# Reading an antibody interface around an arginine

An arginine projects from a helix of our target, dihydroorotate dehydrogenase from Hyphomicrobiales, toward the light chain of an antibody Fv. Every structure here is modelled, and each effect on binding comes from a calculation rather than an experiment.

Target sequence: MEDTELPVLIYTTFASLDDAKTVGGALVDARLAACVNVFPGMVSIYQWEGVRETADEVAMIVKTRAGLTDAVLTEVKRLHPYEVPALLVLPTQGGGAEYCAWIVEETQAGPQGGRV

Starting design: VH: DVQLQESGPSLVKPSQTLSLTCSVTGDSISDEQWSWIRKFPGNRLEYMGYVFDEPLLTYNPSLKSRISITRDTSKNQYYLDLNSVTTEDTATYYCANGNMRYWGQGTLVTVSA VL: DIVLTQSPATLSVTPGNSVSLSCRASQSVSKLFHWYQQKSHESPRLLIKFASRRISGIPSRFSGSGSGTDFTLSINSVETEDFGMYFCQQFYLRLDTFGGGTKLEIK

A model of the two together, with the target as the first chain:
Amino acid sequence: MEDTELPVLIYTTFASLDDAKTVGGALVDARLAACVNVFPGMVSIYQWEGVRETADEVAMIVKTRAGLTDAVLTEVKRLHPYEVPALLVLPTQGGGAEYCAWIVEETQAGPQGGRV
Amino acid sequence: DVQLQESGPSLVKPSQTLSLTCSVTGDSISDEQWSWIRKFPGNRLEYMGYVFDEPLLTYNPSLKSRISITRDTSKNQYYLDLNSVTTEDTATYYCANGNMRYWGQGTLVTVSA
Amino acid sequence: DIVLTQSPATLSVTPGNSVSLSCRASQSVSKLFHWYQQKSHESPRLLIKFASRRISGIPSRFSGSGSGTDFTLSINSVETEDFGMYFCQQFYLRLDTFGGGTKLEIK
């Protein structure tokens, strides 16, 4: 028996706040996420073609249920302006009972959503 | 580079099932949504649907009772089956990846008695 | 369904002049919106992603603008190779739709 109702966090990043809000909004509207948290002001430091680069970016954390992990990953890949976006899954051991229940409720294919 | 190629019959009789294959090279189909689109003789494009793992199956409602899109990840192929075709299904059929950056060449399927 | 209405259906232009093509969505799609070019006997070619971001290799005379419901593709100083069909596409909710197309032809 798989615990598909446990919360999972999915981390991704964007070049701008507007991009993050656009993709995050679409995920919530599709009921693939209960919510997203968007964090502007992030600084990314990385190596690119032998040169260390620093960029201002925006982080986003998608809050959803574990059973939707693969659906969110493929949908973010489809919606994301980057060709290879950062997509990392952070599993949880659960959390506050009422909050976890809310995540499950908001990610059901219910009266509002049709397919999730 | 990712390449997609449609294959299947170019002529199908009314009431039969139109079956097409998309062969993908240069990437694995396992982790993406994969789409079928068709272009009618009047240059109108119609999104037919996509396939991924359950629960991500979405079909155009106008085709929902007749369409099936499936995949075989071991062959890196995905498939379109369209049942009970009529002459109105005559179109050029394209396969494309989920963000529609990469398209096949298209294959013309004519439905004629 | 989100309906995309392209206008005009046909646009005749003399090479060297500039044009704008319109696409209107029946409800907001934010910036989840692409423009394609399709020449005779070819597959659609993605020109502008995310409403305004030109694909690598697409000439700078092509530009896109808009968000929400109203979108514009602009072509400055049209060249003879630009003639063909132009389609808009939305990919907001998980059922993509296309506009009816604008045919760009020589005047």

Numbering is sequential along each chain, so the arginine is target Arg78. Each trial edits the parent sequence, meaning the best design so far, and is compared with it. Edits are carried forward only where stated.

## Arg78 and its helix

After heavy-chain R101V + light-chain D96W, how well does this binder bind?

Prediction: Probably far less well, with no reliable pose. Heavy-chain Arg101 only grazes target Glu83, whereas light-chain Asp96 forms a salt bridge with target Arg78. Replacing that charge partner with a bulky ring is the likelier cause, though the edits are not separated.

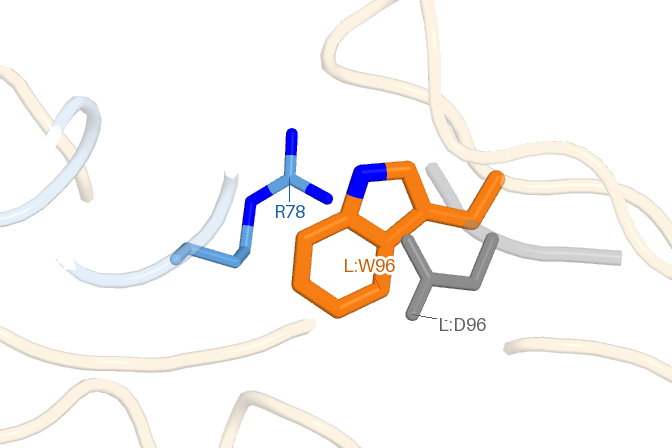
Light-chain D96W beside target Arg78, with the old side chain gray, the new one orange and target residues blue. These views use one predicted model apiece and draw its polar contacts as dashes; the text counts only contacts that most of the models share.

Heavy-chain Q33F + F52L would impair recognition of the target. True?

Prediction: Not true; recognition stays about steady. Phe33 gives up glutamine's hydrogen bonds to target Thr74 and Glu75 but packs against Thr74 and Arg78. Leu52 keeps target Thr74 and loses Asp70. Gains and losses may cancel.

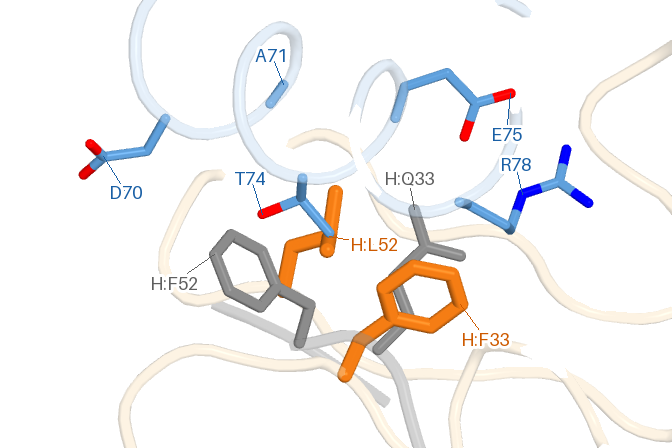
Heavy-chain Q33F + F52L with target Asp70, Thr74, Glu75 and Arg78.

Would heavy-chain Q33H + F52L + N99K compromise the hold on the target?

Prediction: Unlikely; the hold probably tightens, and this becomes the parent sequence. His33 packs against target Thr74 and Arg78, and Leu52 against Ala71 and Thr74. Where Asn99 only brushed target Arg78, Lys99 hydrogen-bonds to the backbone of Lys77 and His80 and rests against Glu83. A long, positive side chain plausibly suits this helix end, although its contribution is not isolated.

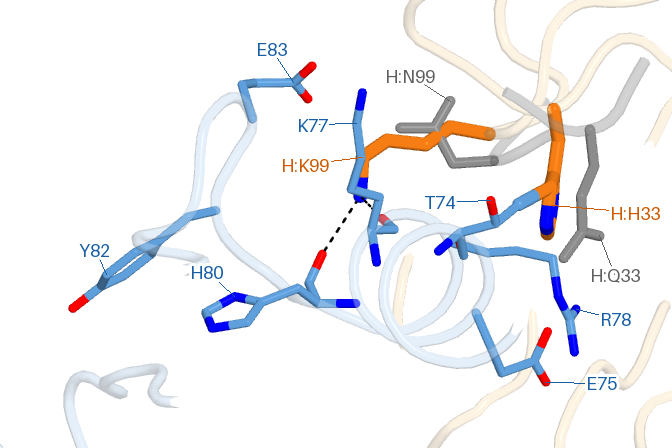
Heavy-chain Q33H + N99K with target Thr74, Lys77, Arg78, His80 and Glu83.

Does the heavy-chain L57M + light-chain L93G variant retain less affinity than the parent sequence?

Prediction: No, it holds more, and both edits are kept. Met57 has no lasting contact where leucine grazed target Ala71, and Gly93 loses leucine's backbone hydrogen bond to target Arg78. The pose shifts, bringing heavy-chain His33 against target Glu75, but the edited residues' own contacts do not explain the gain.

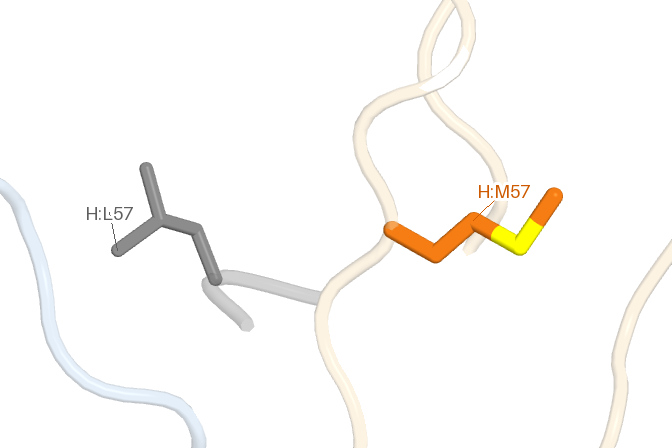
Heavy-chain L57M, with the old binder laid onto the new pose and no target residue near enough to draw.

## The helix end and adjoining loop

Is binding lower or higher after heavy-chain K99H + light-chain L32I?

Prediction: Much lower, and no dependable pose emerges. In the parent sequence, heavy-chain Lys99 bonds to the backbone of target Lys77, His80 and Tyr82, while light-chain Leu32 packs against target Thr22 and Leu79. Histidine may lack the reach, or isoleucine may branch in the wrong place.

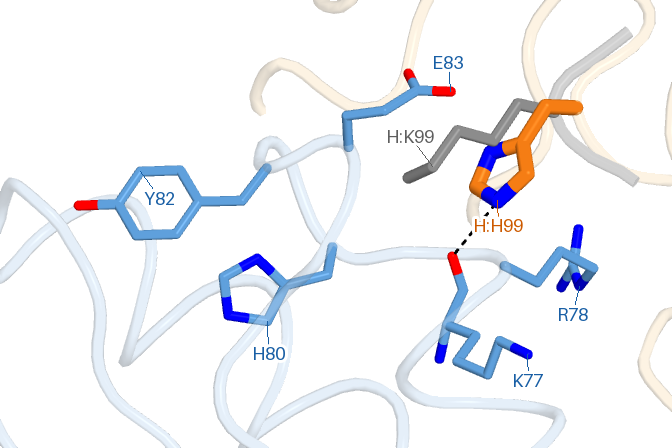
Heavy-chain K99H with target Lys77, His80, Tyr82 and Glu83.

After heavy-chain K99E + light-chain F91E, how well does this binder bind?

Prediction: Probably far less well, again without a reliable pose. Glutamate cannot donate lysine's hydrogen bonds and would put negative charge near target Glu83. Light-chain Phe91 packs on target Leu79, a greasy partner poorly suited to an acid. Either edit could be responsible.

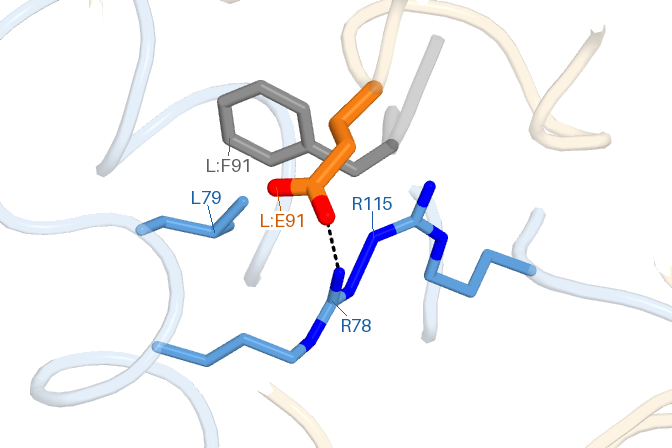
Light-chain F91E with target Arg78, Leu79 and Arg115.

## The flanks of the site

Light-chain K31P would impair recognition of the target. True?

Prediction: True, recognition would be impaired. Lys31's salt bridge with target Asp19 gives way to proline packing on Thr22. The pose shifts, and heavy-chain Glu32 and Lys99 lose their bonds to target Lys77. New light-chain contacts with target His80 and Pro81 apparently do not compensate.

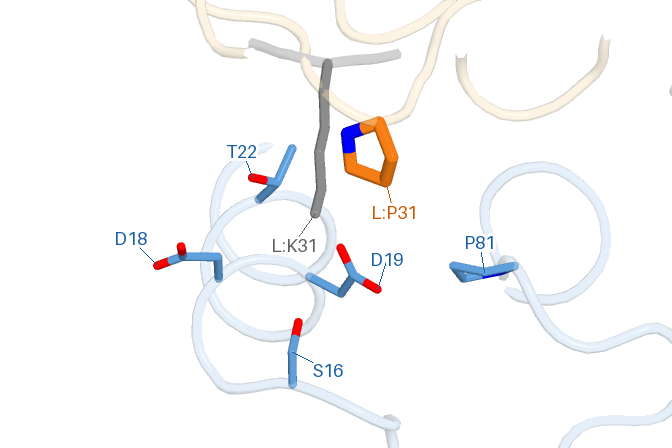
Light-chain K31P with target Asp18, Asp19 and Thr22.

Would heavy-chain L56P compromise the hold on the target?

Prediction: Unlikely; the hold probably stays about the same. Leu56 only skims target Ala71, and proline finds no steady partner, so little seems at stake here in this pose. The binder does shift, breaking the salt bridge between heavy-chain Glu32 and target Lys77, without evident net cost.

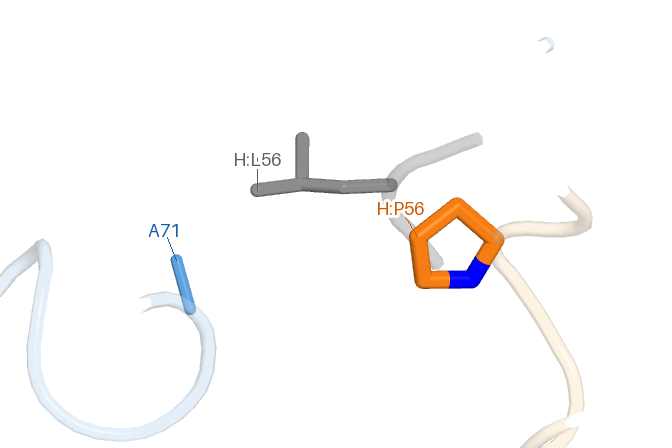
Heavy-chain L56P beside target Ala71.

Does the light-chain Y92T variant retain less affinity than the parent sequence?

Prediction: Yes, it retains far less. Tyr92 lies against target Ala26 and Asp29 and hydrogen-bonds to Asp29, whereas threonine scarcely reaches Ala26 and Arg78. Light-chain Lys31 also loses its salt bridge with target Asp19. This lone edit suggests that the helix face needs a large ring with a polar tip.

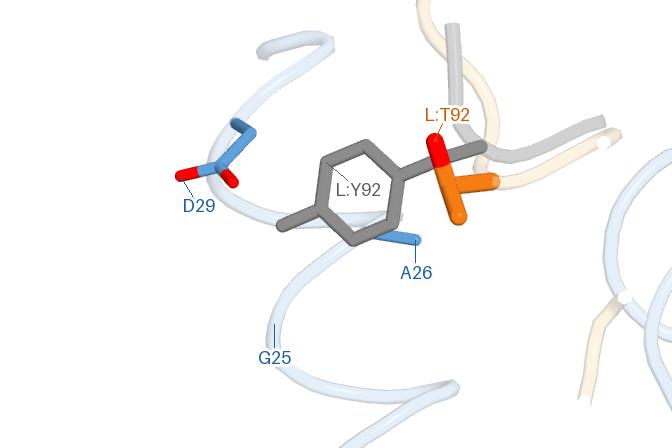
Light-chain Y92T with target Gly25, Ala26 and Asp29.

## The heavy-chain loops and their neighbours

Is binding lower or higher after heavy-chain E54L + K99V?

Prediction: Much lower. Glu54 has no steady contact, and Leu54 merely brushes target Asp70. Val99, short and nonpolar, loses lysine's backbone hydrogen bonds and only grazes target Arg78. That loss is the likelier explanation.

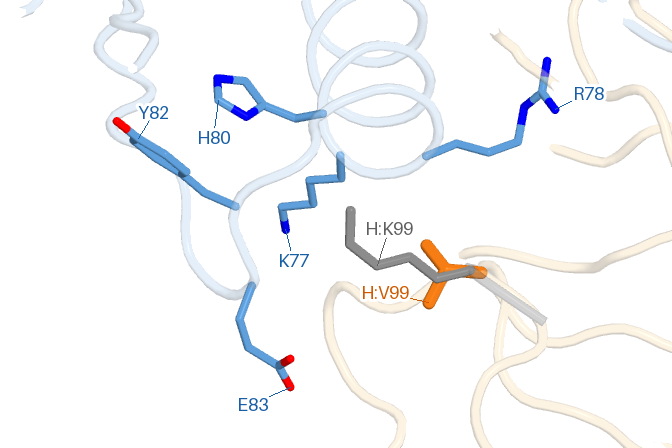
Heavy-chain K99V with target Lys77, Arg78, His80 and Tyr82.

After heavy-chain E54D, how well does this binder bind?

Prediction: Probably better than before, and the edit joins the parent sequence. Asp54 hardly touches target Ala71, but the pose shifts and heavy-chain Leu56 now packs against target Leu32 and Ala109. The shorter acid may help indirectly, by letting its loop settle onto a hydrophobic patch.

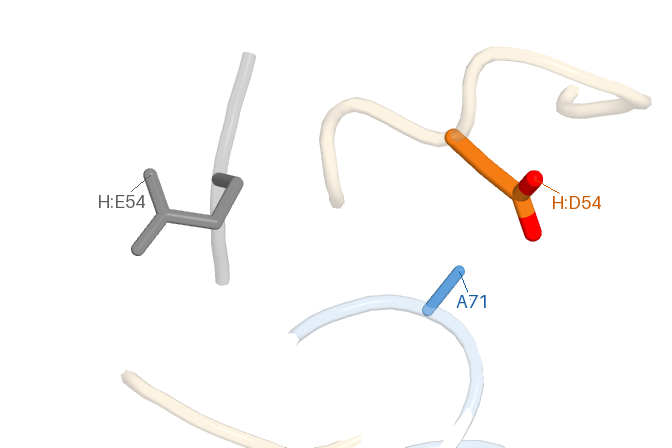
Heavy-chain E54D beside target Ala71, with the old binder laid onto the new pose.

Heavy-chain D31K + light-chain F91Y + light-chain Y92H would impair recognition of the target. True?

Prediction: True, recognition would be impaired. Heavy-chain Lys31 gains a salt bridge with target Asp70, and light-chain Tyr91 keeps phenylalanine's contacts while adding packing on target Arg78. However, light-chain His92 loses tyrosine's hydrogen bonds to target Gly25 and Asp29, and the shifted pose pulls heavy-chain Leu56 off target Leu32 and Ala109. These losses seem to outweigh the gains.

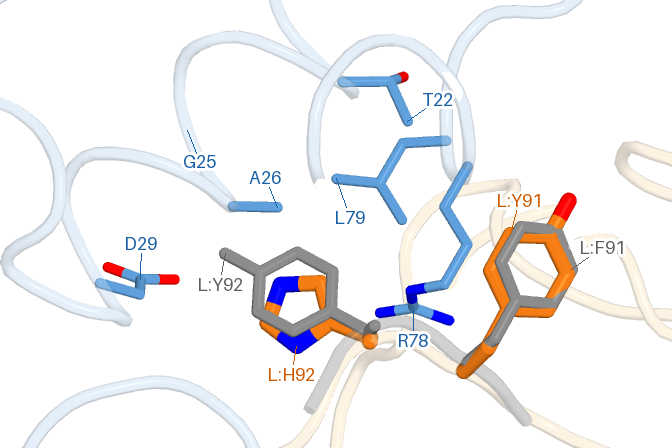
Light-chain Y92H + F91Y with target Gly25, Ala26, Asp29, Arg78 and Leu79.

Would heavy-chain L56M + light-chain F91R compromise the hold on the target?

Prediction: Yes, likely compromising it. Leu56 by now packs against target Leu32, Leu68 and Ala109, none of which methionine keeps in the shifted pose. Light-chain Arg91 retains the backbone hydrogen bond to target Arg78, but loses the packing on Leu79 and puts like charges close together. Both edits may contribute.

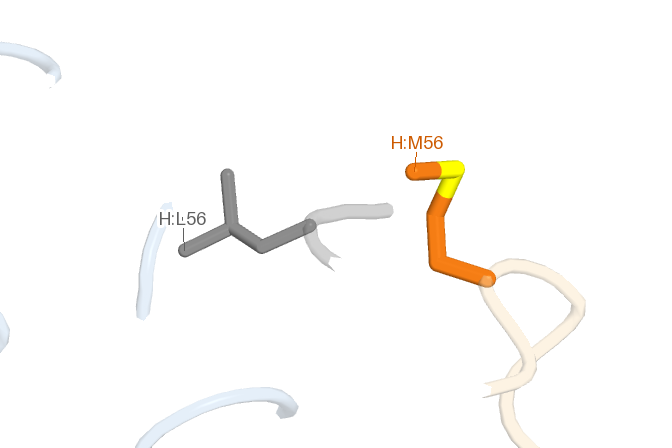
Heavy-chain L56M, with the old binder laid onto the new pose and no target residue within drawing range.

## The first loop of each chain and nearby contacts

Does the heavy-chain D31N + light-chain S30G variant retain less affinity than the parent sequence?

Prediction: No, it holds more, and it becomes the parent sequence. Asn31, like aspartate, only grazes target Thr74 and Lys77, while Gly30 gives up serine's packing on target Thr22. Any benefit seems indirect: light-chain Phe50 gains target His80, light-chain Arg53 bonds to the Pro81 backbone, and heavy-chain His33 regains Glu75, although heavy-chain Glu32 loses Lys77.

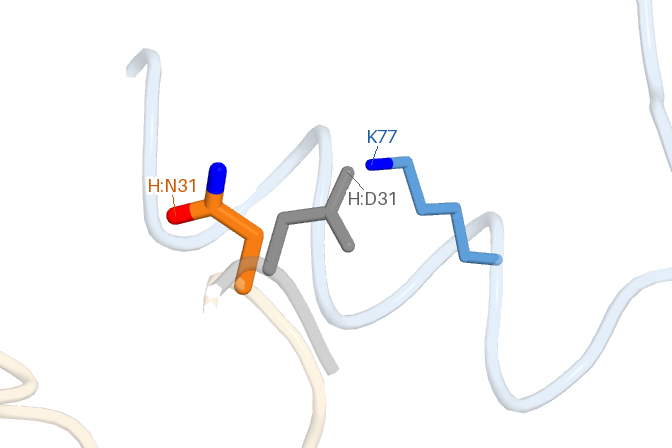
Heavy-chain D31N beside target Lys77.

Is binding lower or higher after heavy-chain P55I?

Prediction: Lower. Pro55 packs on target Leu68, whereas isoleucine packs on Ala71. Neighbouring heavy-chain Leu56 also trades target Leu68 for Ala71. Proline's rigid ring may hold the loop against the larger hydrophobic partner.

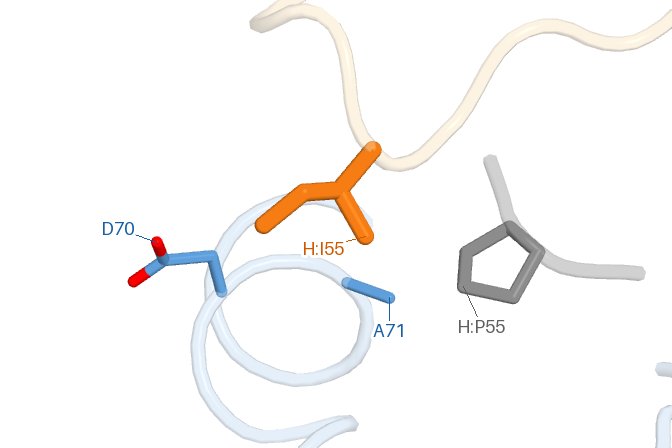
Heavy-chain P55I with target Asp70 and Ala71, the old binder laid onto the new pose.

After heavy-chain E32I + light-chain L32T + light-chain G93R, how well does this binder bind?

Prediction: Probably far less well. Heavy-chain Ile32 loses only a glancing contact with target Thr74. Light-chain Thr32 barely reaches target Thr22 and Leu79, where leucine packs, and light-chain Arg93 loses the backbone hydrogen bond that glycine by now makes to target Arg78. Heavy-chain Pro55 and Leu56 also leave target Leu68. The light-chain edits look costlier, but neither is tested alone.

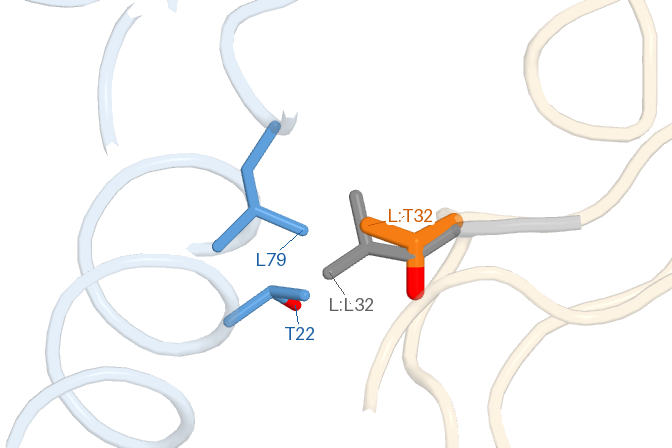
Light-chain L32T with target Thr22 and Leu79.

## Leu79 and the neighbouring helix

Heavy-chain N31L + light-chain F91A would impair recognition of the target. True?

Prediction: True, recognition would be impaired. Heavy-chain Leu31 adds packing on target Asp70, but light-chain Ala91 keeps only the backbone hydrogen bond to target Arg78 and leaves Leu79. Heavy-chain Lys99 also loses its bond to target Lys77. The backbone bond at position 91 apparently cannot stand in for the ring.

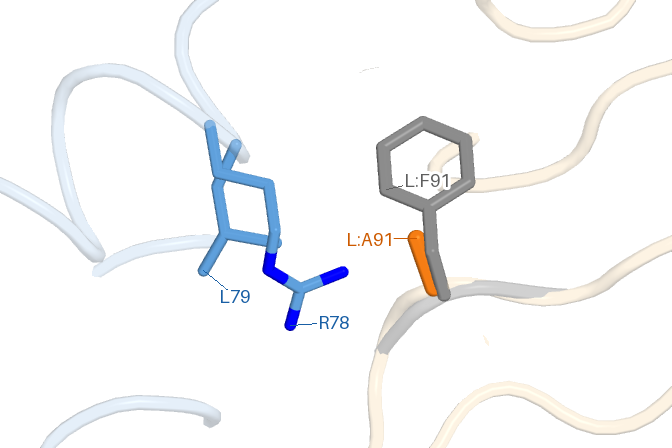
Light-chain F91A with target Arg78 and Leu79.

Would light-chain V29T + F91V + Y92H compromise the hold on the target?

Prediction: Yes, likely severely, with no trustworthy pose. Val29 only brushes target Thr22, but Phe91 covers target Leu79 and Tyr92 spans target Thr22, Gly25, Ala26 and Asp29. Shrinking both aromatic side chains together probably removes too much of the interface.

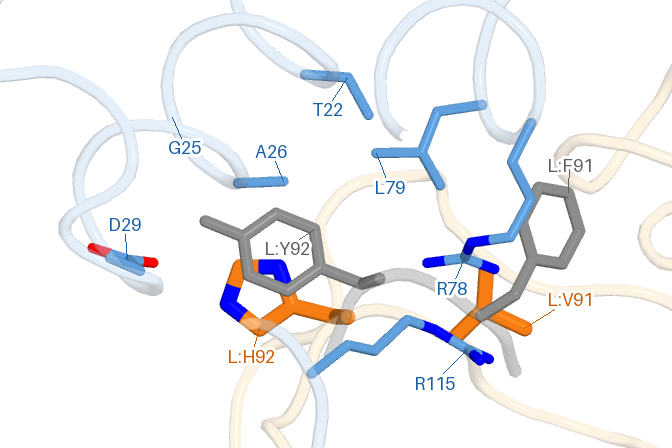
Light-chain Y92H + F91V with target Thr22, Ala26, Asp29, Arg78 and Leu79.

## What this target wants

The best design overall carries heavy-chain D31N + Q33H + F52L + E54D + L57M + N99K and light-chain S30G + L93G. It is predicted to bind far better than the start, with a confidently modelled interface.

Final design: VH: DVQLQESGPSLVKPSQTLSLTCSVTGDSISNEHWSWIRKFPGNRLEYMGYVLDDPLMTYNPSLKSRISITRDTSKNQYYLDLNSVTTEDTATYYCANGKMRYWGQGTLVTVSA VL: DIVLTQSPATLSVTPGNSVSLSCRASQSVGKLFHWYQQKSHESPRLLIKFASRRISGIPSRFSGSGSGTDFTLSINSVETEDFGMYFCQQFYGRLDTFGGGTKLEIK

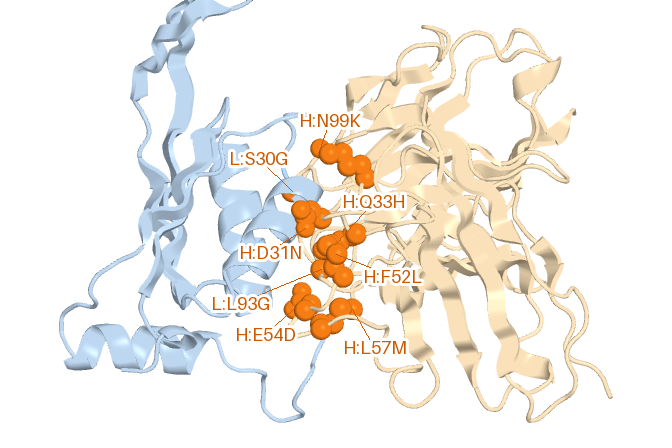
The whole final complex, with the target pale blue, the binder pale orange and side chains that differ from the start as orange spheres.

The predictions favor surrounding target Arg78 with an acid at light-chain 96, backbone hydrogen bonds from light-chain Phe91 and Gly93, and a ring such as heavy-chain His33. Beside it, target Leu79 suits hydrophobic cover from light-chain Leu32, Phe50 and Phe91. Light-chain Tyr92 has the clearest individual support, laying its ring along the helix at target Ala26 and hydrogen-bonding to Asp29.

On the heavy chain, they favor Lys99 reaching the backbone of target Lys77 and Tyr82, and Pro55 and Leu56 resting on the hydrophobic patch around target Leu68. Aspartate is preferred to glutamate at heavy-chain 54, apparently for how the loop sits.

The predictions disfavor shrinking light-chain Tyr92, putting proline in place of light-chain Lys31, and swapping heavy-chain Pro55 for isoleucine. On evidence from combined edits only, they also argue against small or charged side chains at light-chain 91, replacing light-chain Leu32 or Asp96, and giving up the long, positive side chain at heavy-chain 99.